User: The target is a thermonuclease family protein from Paracoccus, possibly a single domain: MPTEVAAPATPSRFDFAGQVTRVVDGDTFWINGQRSRVRVWGLDAPEIGNAGGSTATAQLAGLVSGHSVQCRMRDVDRYGRIVGQCWLPDGRDIAATMMISSGTAREYCRFSGNYYGTC

The starting design is a nanobody: QVQLVESGGGLVQAGGSLRLSCAASGFTVSRGLNYWYRQAPGKEREWVAAIMPGEGWTRYADSVKGRFTISRDNAKNTVYLQMNSLKPEDTAVYYCNVFLPTSSGILTTYWGQGTQVTVSA

Predicted complex (target, then binder):
């Protein structure tokens, strides 16, 4: 049986928003020319250069490039990157959508605490 | 409108301490993601510390963990960087920086002009 990914409701408030200007890899993108990249909270995608990495990167780019996203600020990682839980304009959670559609990206259970229900 | 003004830099001997201040106006510091960065001569600007909006969780670059502490005083609308056990390699211009949503929610970044810290042997 395939594991179902929880589809959390769009929150009543967002902490920030921006237009995605560059996708770095399968879980990281730039918004509005920011010097700090936004890493998608709760999502673990293969790195570029590893199996599935270019596929995950292309899937995230197809999902978010050129769109405005709205985000909750969840953390700052060890590299100073903003870690955000982000939604598309149509209300889809980006991490959840990637987990469903990519075949290679999965929940980052250490940090999400099984938020998406796939751990 | 939004302004960040750093102060507290200076010359200090290795092993000493300094406290940098970043006085903010035009926004409430607890609503922003506040950073300290530094830039040594001939090097790229590097991240030092962050304090999260709201609850104020803190994060640090590996090179400063255990020696530096970021904090904020909401009553004074000021972010601090307490720097202890200073080393000559901490010599740099230190910048405060905030990521702050506008009224439309667009995340905008603001920088101070920097304060010089020089650590002598």
């Amino acid at each position: 049986m395939p594991t179902e990914v929880a589809a959390p409701a769009t929150p009543s408030r967002f902490d920030f928003a921006g237009q995605v200007t560059r996708v770095v890899d399968g879980d990281t993108f730039w918004i509005n020319g920011q010097r700090s990249r936004v890493r998608v909270w709760g999502l673990d995608a293969p790195e570029i250069g590893n199996a599935g990495g270019s596929t995950a990167t292309a899937q995230l780019a197809g999902l978010v490039s050129g769109h405005s996203v709205q985000c909750r600020m969840r953390d700052v990682d060890r590299y100073g990157r903003i870690v955000g839980q982000c939604w598309l304009p149509d209300g889809r959670d980006i991490a959840a959508t990637m987990m469903i559609s990519s075949g290679t990206a999965r929940e980052y259970c250490r940090f999400s605490g099984n938020y998406y229900g796939t751990c | 409108q939004v302004q960040l003004v750093e102060s507290g830099g200076g010359l200090v001997q290795a092993g000493g301490s300094l406290r940098l201040s970043c006085a903010a106006s035009g926004f409430t510091v607890s609503r922003g993601l506040n950073y300290w960065y530094r830039q040594a001569p001939g090097k790229e600007r590097e991240w030092v510390a962050a304090i999260m909006p709201g609850e104020g969780w803190t994060r640090y670059a590996d090179s400063v963990k255990g020696r530096f502490t970021i904090s904020r005083d909401n009553a004074k609308n000021t972010v601090y960087l307490q720097m202890n056990s200073l080393k000559p390699e901490d010599t740099a211009v230190y910048y405060c920086n905030v990521f702050l949503p506008t009224s439309s929610g667009i995340l905008t970044t603001y920088w101070g002009q920097g304060t010089q810290v020089t650590v002598s042997a």

How does it sit on the target?

Model: Numbering each chain sequentially, binder Leu33, Ala50, Met52 and Pro53 cover a hydrophobic patch formed by target Met73, Val76 and Ile82. Binder Tyr35 hydrogen-bonds to the backbone of target Gly80, Trp47 lies against target Arg78 through Gly80, and Arg59 forms a salt bridge with target Asp75. In CDR3, Gly105 and Leu107 pair backbone to backbone with target Ala17. All structures and outcomes here are a model's predictions, plausible but untested by experiment.

User: What do P101I, I106Y and L107F do to the strength of the complex?

Model: They are predicted to weaken it. Binder Pro101 and Ile106 only graze the target, whereas Leu107 nestles against target Phe16 and Ile31. Phenylalanine may fit poorly there, but the design cannot be placed reliably, so the cause is uncertain. The starting design remains the template, the best so far.

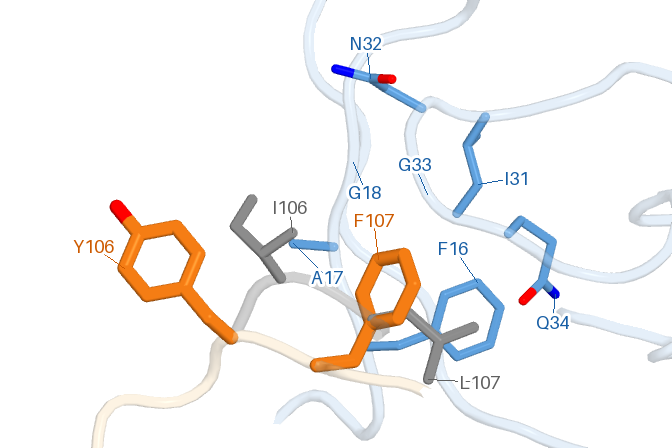
L107F and I106Y near target Phe16, Ala17 and Asn32, with old side chains gray, new ones orange and target residues blue. Dashes in these pictures mark polar contacts in a single prediction; the description keeps to bonds found in a majority of the models.

User: If W57K were made, would binding suffer?

Model: No, predicted binding improves greatly, and this becomes the template. In CDR2, tryptophan brushes target Arg74, while lysine brushes both Arg74 and Asp75. Binder Trp47 gains contact with target Val76, though Leu107 loses its hold on target Ala17 and Ile31. A positive charge near Asp75 plausibly helps, but these light contacts hardly explain so large a gain.

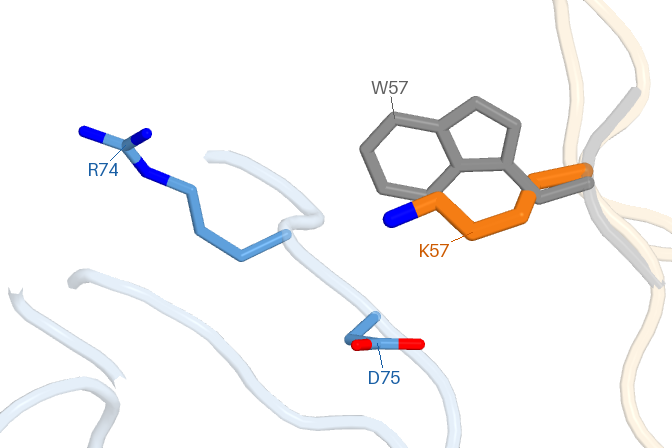
W57K beside target Arg74 and Asp75.

User: Do P53K, P101R and T109V improve recognition of the target?

Model: No, predicted recognition worsens sharply, and no dependable pose emerges. Binder Pro53 rests on target Met73, while Pro101 and Thr109 are peripheral. Replacing two rigid prolines with long, charged residues may loosen the loops.

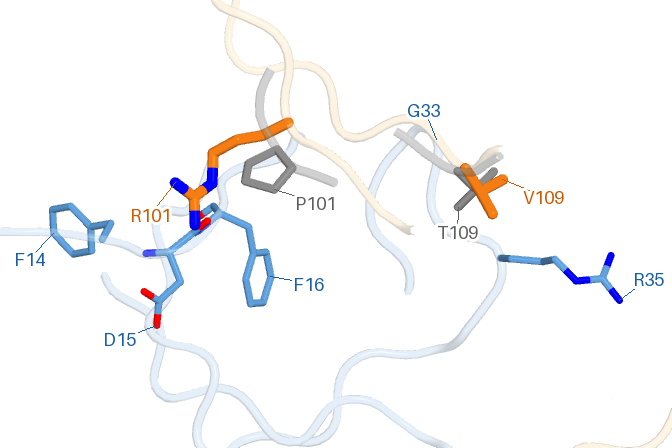
T109V and P101R overlaid on the template's pose, near target Asp15 and Arg35.

User: Does the L33I, Y35N design weaken or strengthen the association?

Model: It weakens it greatly in the model. In CDR1, Ile33 keeps target Met73 and Val76 but loses Ile82, and Asn35, probably too short, drops the bond to target Gly80. Binder Met52 and Pro53 also leave target Met73, although Pro101 gains contact there.

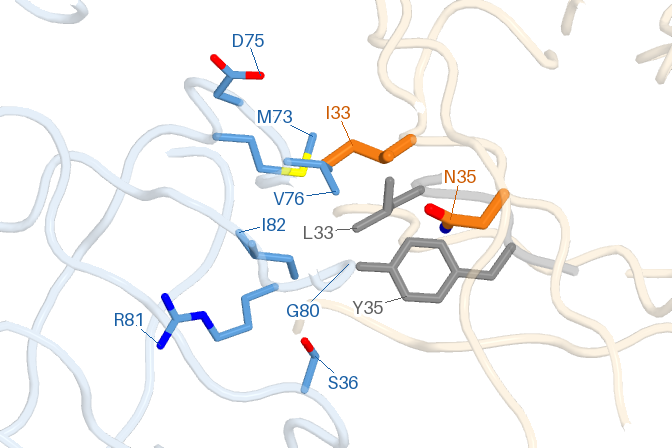
L33I and Y35N facing target Met73, Val76, Gly80 and Ile82.

User: What do L33F, P101I and L107M do to the complex?

Model: They are expected to weaken it severely, leaving no trustworthy pose. Binder Leu33 fills the hydrophobic patch and Leu107 leans on target Phe16. An aromatic ring may crowd the patch, but no mutation is isolated.

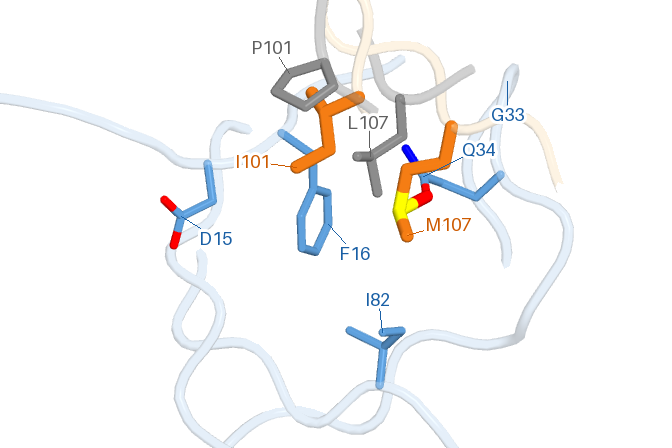
L107M and P101I near target Asp15 and Phe16.

User: Would binding suffer with Y35W and L107T?

Model: Yes, predicted binding suffers badly, and the binder's placement is unresolved. Tryptophan lacks the hydroxyl that likely bonds to target Gly80, and threonine offers target Phe16 less hydrophobic surface. Either could matter.

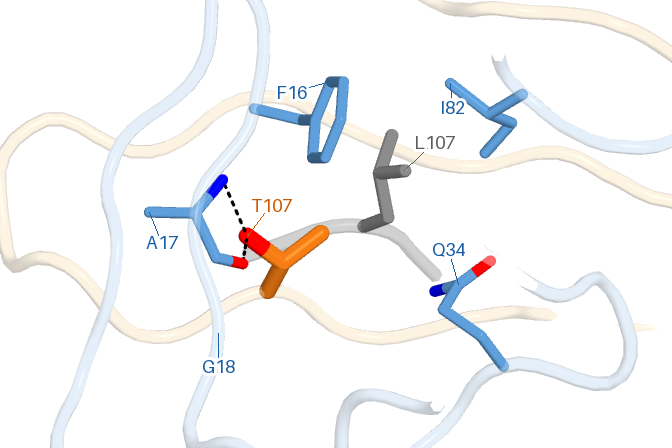
L107T near target Phe16 and Gln34.

User: Do F99Y and S104W confer better recognition?

Model: No, computed recognition is about the same, so the template stays. Binder position 99 keeps target Ile82 but gives up Gln34 and Arg35, while 104 still just grazes target Ala17. New packing by binder Tyr35 on target Gly80 and binder Leu107 on target Met73 may compensate.

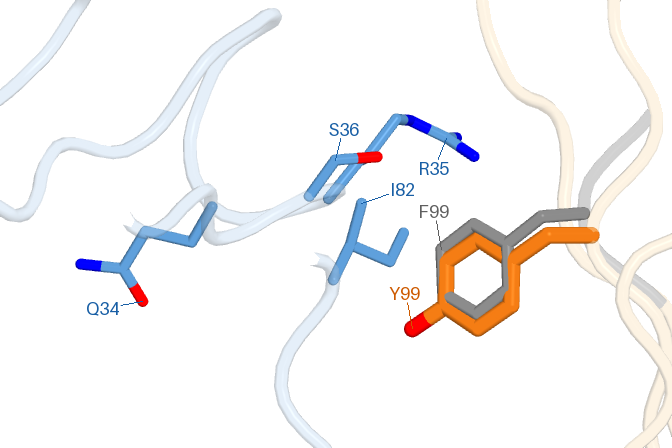
F99Y among target Gln34, Arg35, Ser36 and Ile82.

User: Does L33G weaken or strengthen the association?

Model: It greatly weakens the predicted association. Leucine spans target Met73, Val76 and Ile82, whereas glycine scarcely reaches Met73. The binder shifts, its Tyr37 gaining a bond to target Ser36 and its Tyr35 losing the one to target Gly80. Leucine's bulk apparently seats the binder.

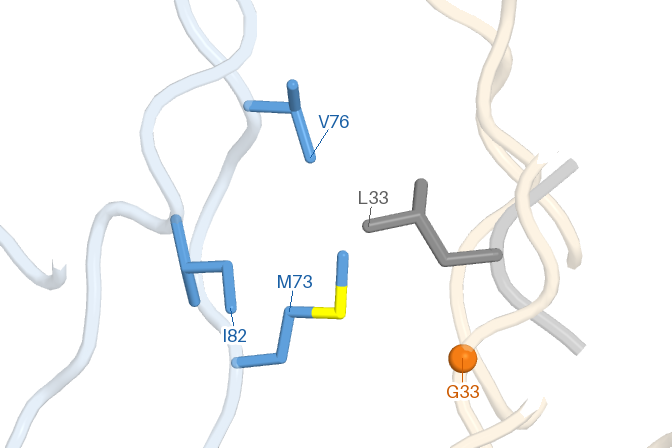
L33G opposite target Met73, Val76 and Ile82.

User: What does T108N do to the strength of the complex?

Model: Nothing notable is predicted, and it is not kept. Neither side chain makes lasting contact with the target from this CDR3 position.

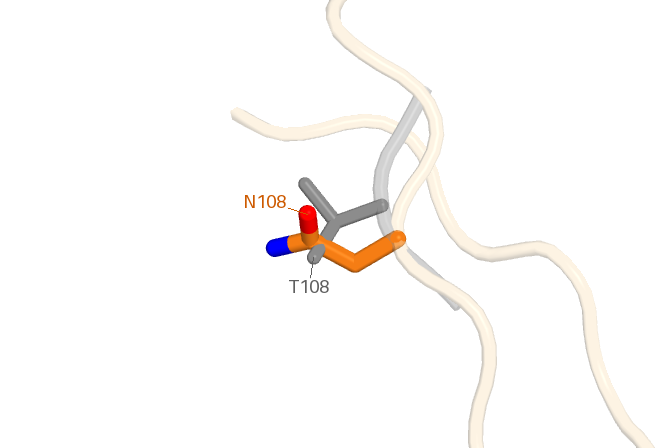
T108N, with no target residue close enough to draw.

User: If N34M, M52L and F99L were made, would binding suffer?

Model: No, modelled binding improves, and all three join the template. Binder position 34 stays off the target, Leu52 keeps methionine's contacts with target Met73, Asp75 and Val76, and Leu99 retains only a light touch on target Ile82. Elsewhere, binder Trp47 gains a hydrogen bond to the backbone of target Arg78, and binder Tyr35 and Leu107 settle against target Gly80 and Met73, respectively. The benefit may be better overall seating.

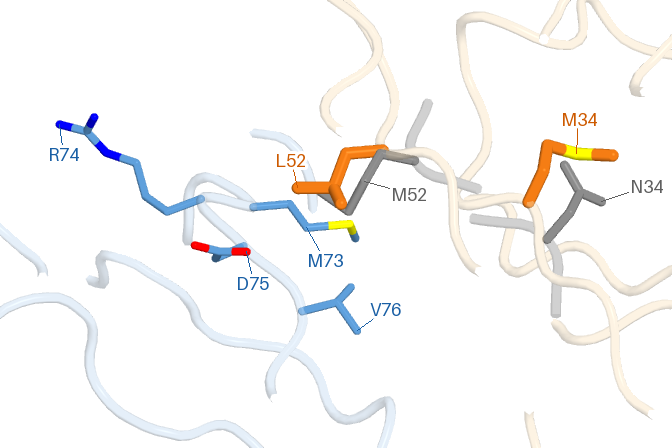
M52L and N34M, with target Met73 through Val76.

User: Does S104V improve recognition?

Model: No, predicted recognition is essentially unaffected, so serine stays. Both residues merely skim target Ala17, leaving valine little to grip.

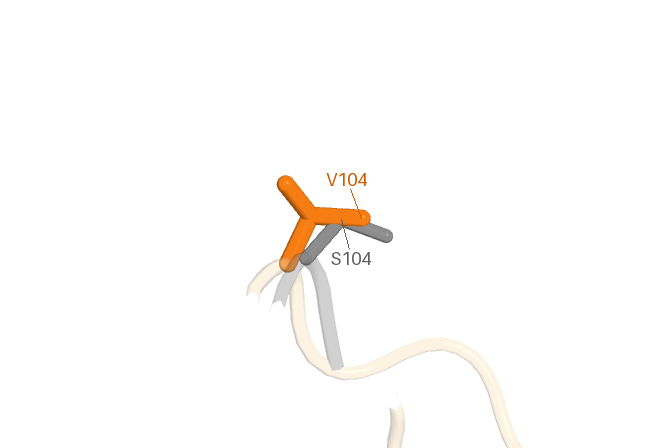
S104V, with no target residue within drawing range.

User: Do L52N and I106M weaken or strengthen the association?

Model: They weaken it drastically in the prediction, with no reliable pose. Binder Ile106 is marginal, but Leu52 covers target Met73 and Val76, so a polar amide on that greasy surface is the likelier cause.

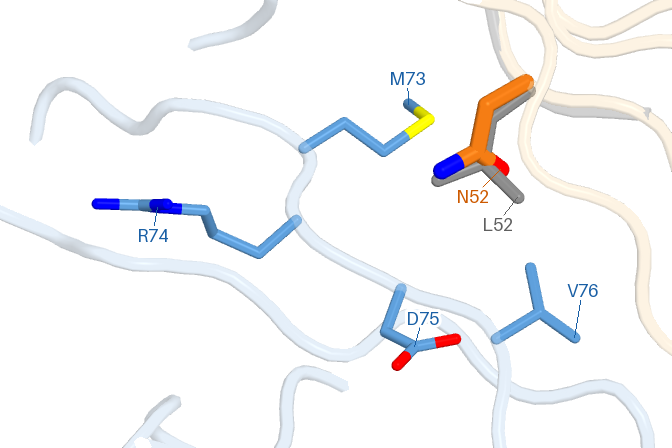
L52N overlaid on the template's pose, beside target Met73 through Val76.

User: How do A50L, G105V and T108W affect the strength of the complex?

Model: Its computed strength falls steeply, and the new contacts cannot be determined. Binder Ala50 sits against target Val76, Gly105 bonds to target Ala17, and Thr108 brushes target Arg35. Every replacement is larger, so crowding or a distorted backbone is plausible.

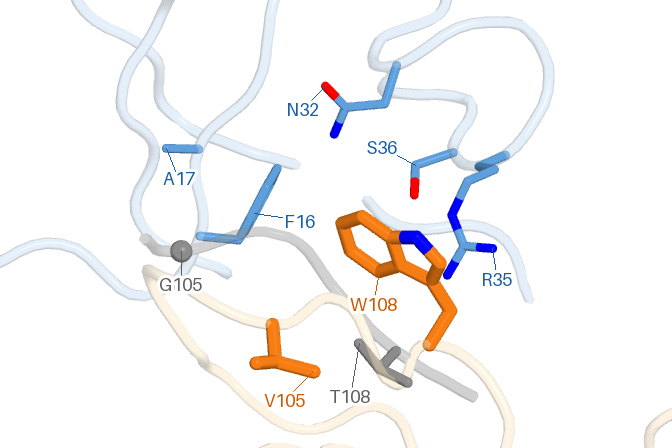
G105V and T108W overlaid on the template's pose, near target Ala17 and Arg35.

User: Would binding suffer with L33R, Y35F and K57H?

Model: Yes, it is predicted to suffer heavily, with no convincing pose. Arginine brings charge to the hydrophobic patch, and phenylalanine removes Tyr35's hydroxyl. In this template, binder Lys57 bonds to the backbone of target Arg74 and forms a salt bridge with Asp75, which mostly neutral histidine would struggle to replace.

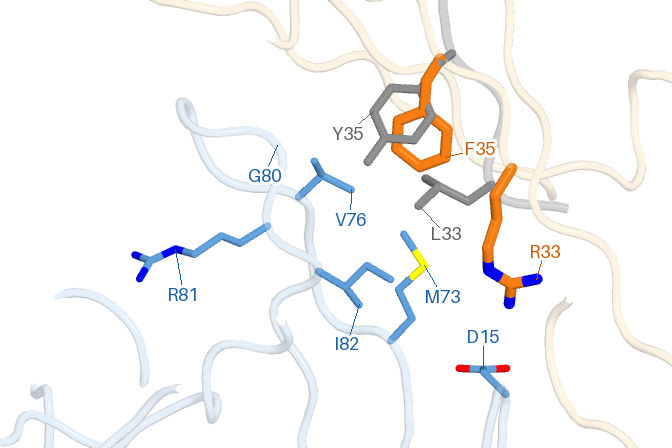
L33R and Y35F near target Met73, Val76 and Gly80.

User: Do L52F, K57I and T109D confer improved recognition?

Model: No, modelled recognition is far worse. Binder Phe52 trades target Met73 for Arg74, and Ile57 loses lysine's bonds to target Arg74 and Asp75. Binder Asp109 gains a salt bridge with target Arg35, but the CDR2 losses seem to outweigh it.

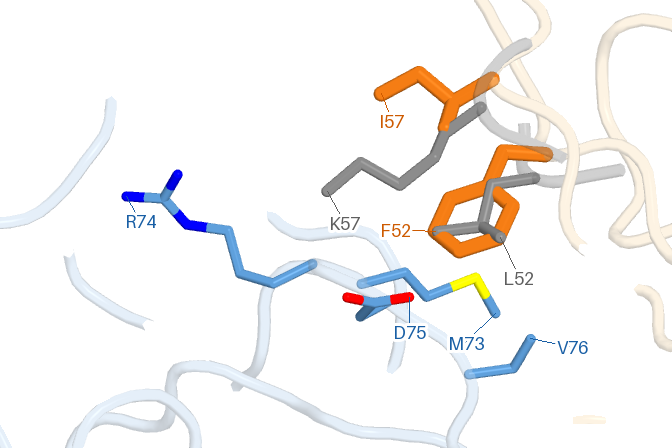
L52F and K57I along target Met73 through Val76.

User: Does Y35F alone weaken or strengthen the association?

Model: It is predicted to weaken it greatly. Without the hydroxyl, the bond to target Gly80 disappears and the ring only skims Val76 and Gly80. Binder Trp47 also loses its bond to target Arg78, suggesting that this hydroxyl positions the neighboring interface too.

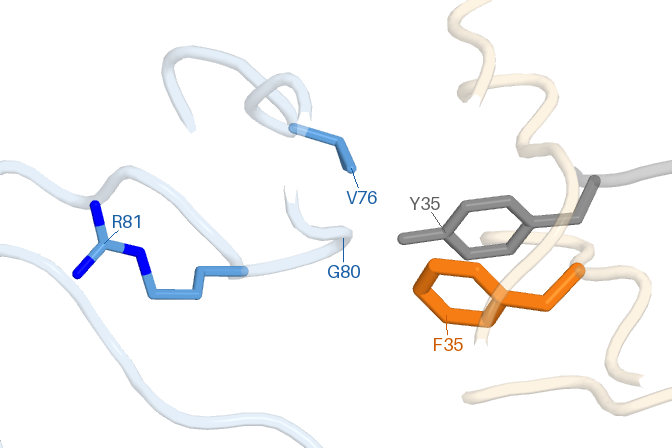
Y35F beside target Val76, Gly80 and Arg81.

User: What do G54R and T108N do to the complex?

Model: They strengthen it in the model, and both enter the template. Where binder Gly54 has no stable contact, arginine forms a salt bridge with target Asp15, despite the like charge of target Arg72 nearby. Binder Asn108 turns a glancing contact with target Arg35 into a hydrogen bond. T108N alone is neutral on an earlier template, which points toward G54R, but the new bond may contribute.

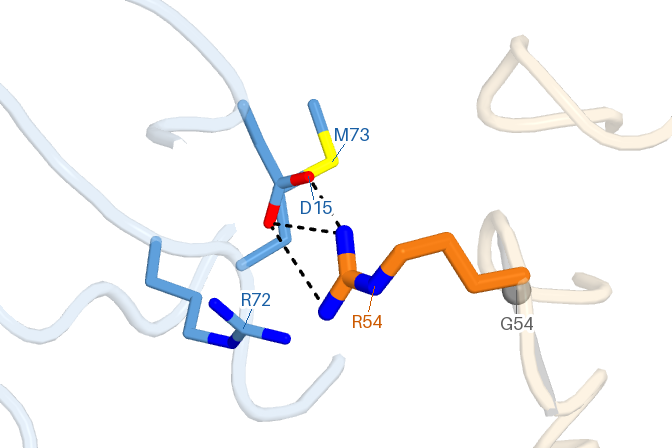
G54R near target Asp15, Arg72 and Met73.

User: If S104T were made, would binding suffer?

Model: No, predicted binding holds steady, and the template is unchanged. Threonine, like serine, hardly reaches target Ala17.

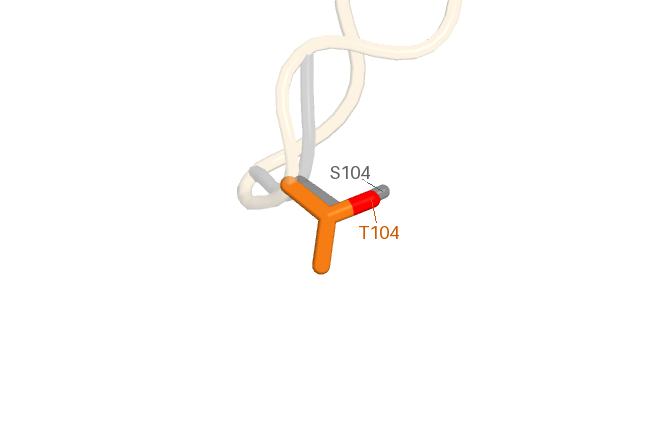
S104T, with no target residue near enough to show.

User: Do T102N, S104T and T109E improve recognition?

Model: Yes, predicted recognition improves, and all three are kept. Unlike threonine, binder Glu109 lies against target Gln34 and Arg35, making a backbone hydrogen bond to the former and a salt bridge with the latter. Binder Tyr37 and Asn97 also gain hydrogen bonds to that arginine. Position 102 stays off the target and S104T alone is neutral, so T109E is the likeliest contributor, though it is not isolated.

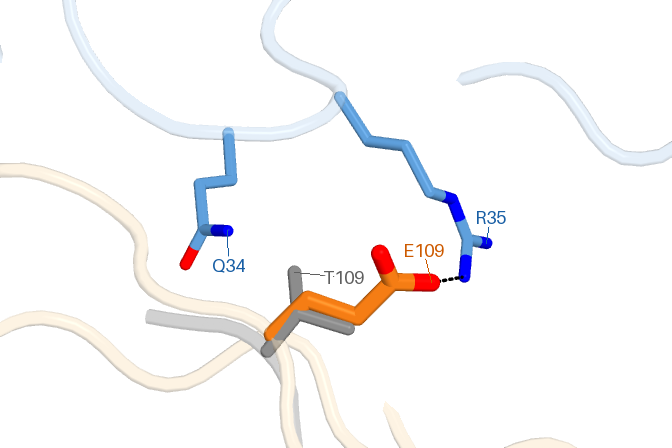
T109E beside target Gln34 and Arg35.

User: Which design is best overall?

Model: The one carrying N34M, M52L, G54R, W57K, F99L, T102N, S104T, T108N and T109E. It has a confidently modelled interface and is predicted to bind far better than the start.

Its sequence is: QVQLVESGGGLVQAGGSLRLSCAASGFTVSRGLMYWYRQAPGKEREWVAAILPREGKTRYADSVKGRFTISRDNAKNTVYLQMNSLKPEDTAVYYCNVLLPNSTGILNEYWGQGTQVTVSA

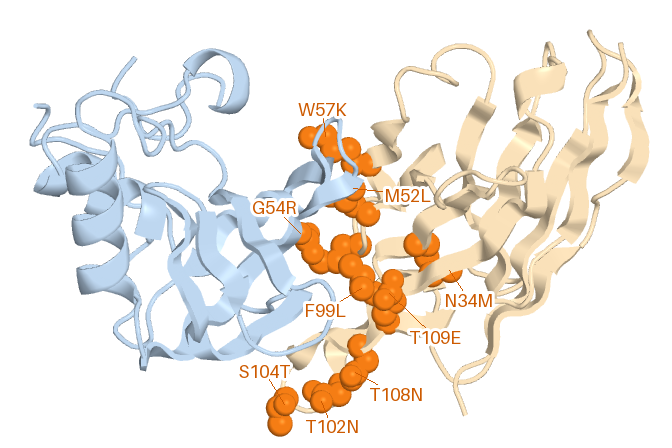
The whole final complex, target pale blue and binder pale orange, with side chains that differ from the start as orange spheres.

User: What does this target want from a binder?

Model: The predictions favor compact hydrophobic residues over target Met73, Val76 and Ile82, supplied by binder Leu33, Ala50, Leu52 and Pro53. Beside them, binder Tyr35 needs its hydroxyl for target Gly80, while Trp47 covers the adjoining loop.

Around that core they favor complementary charges: binder Lys57 and Arg59 for target Asp75, and probably Arg54 for target Asp15 and Glu109 for target Arg35. Binder position 104 tolerates varied side chains.

The clearest things to avoid are removing Leu33's side chain or Tyr35's hydroxyl. Combined mutations also caution against charge or extra bulk in the core, a polar residue at 52, and giving up the positive charge at 57.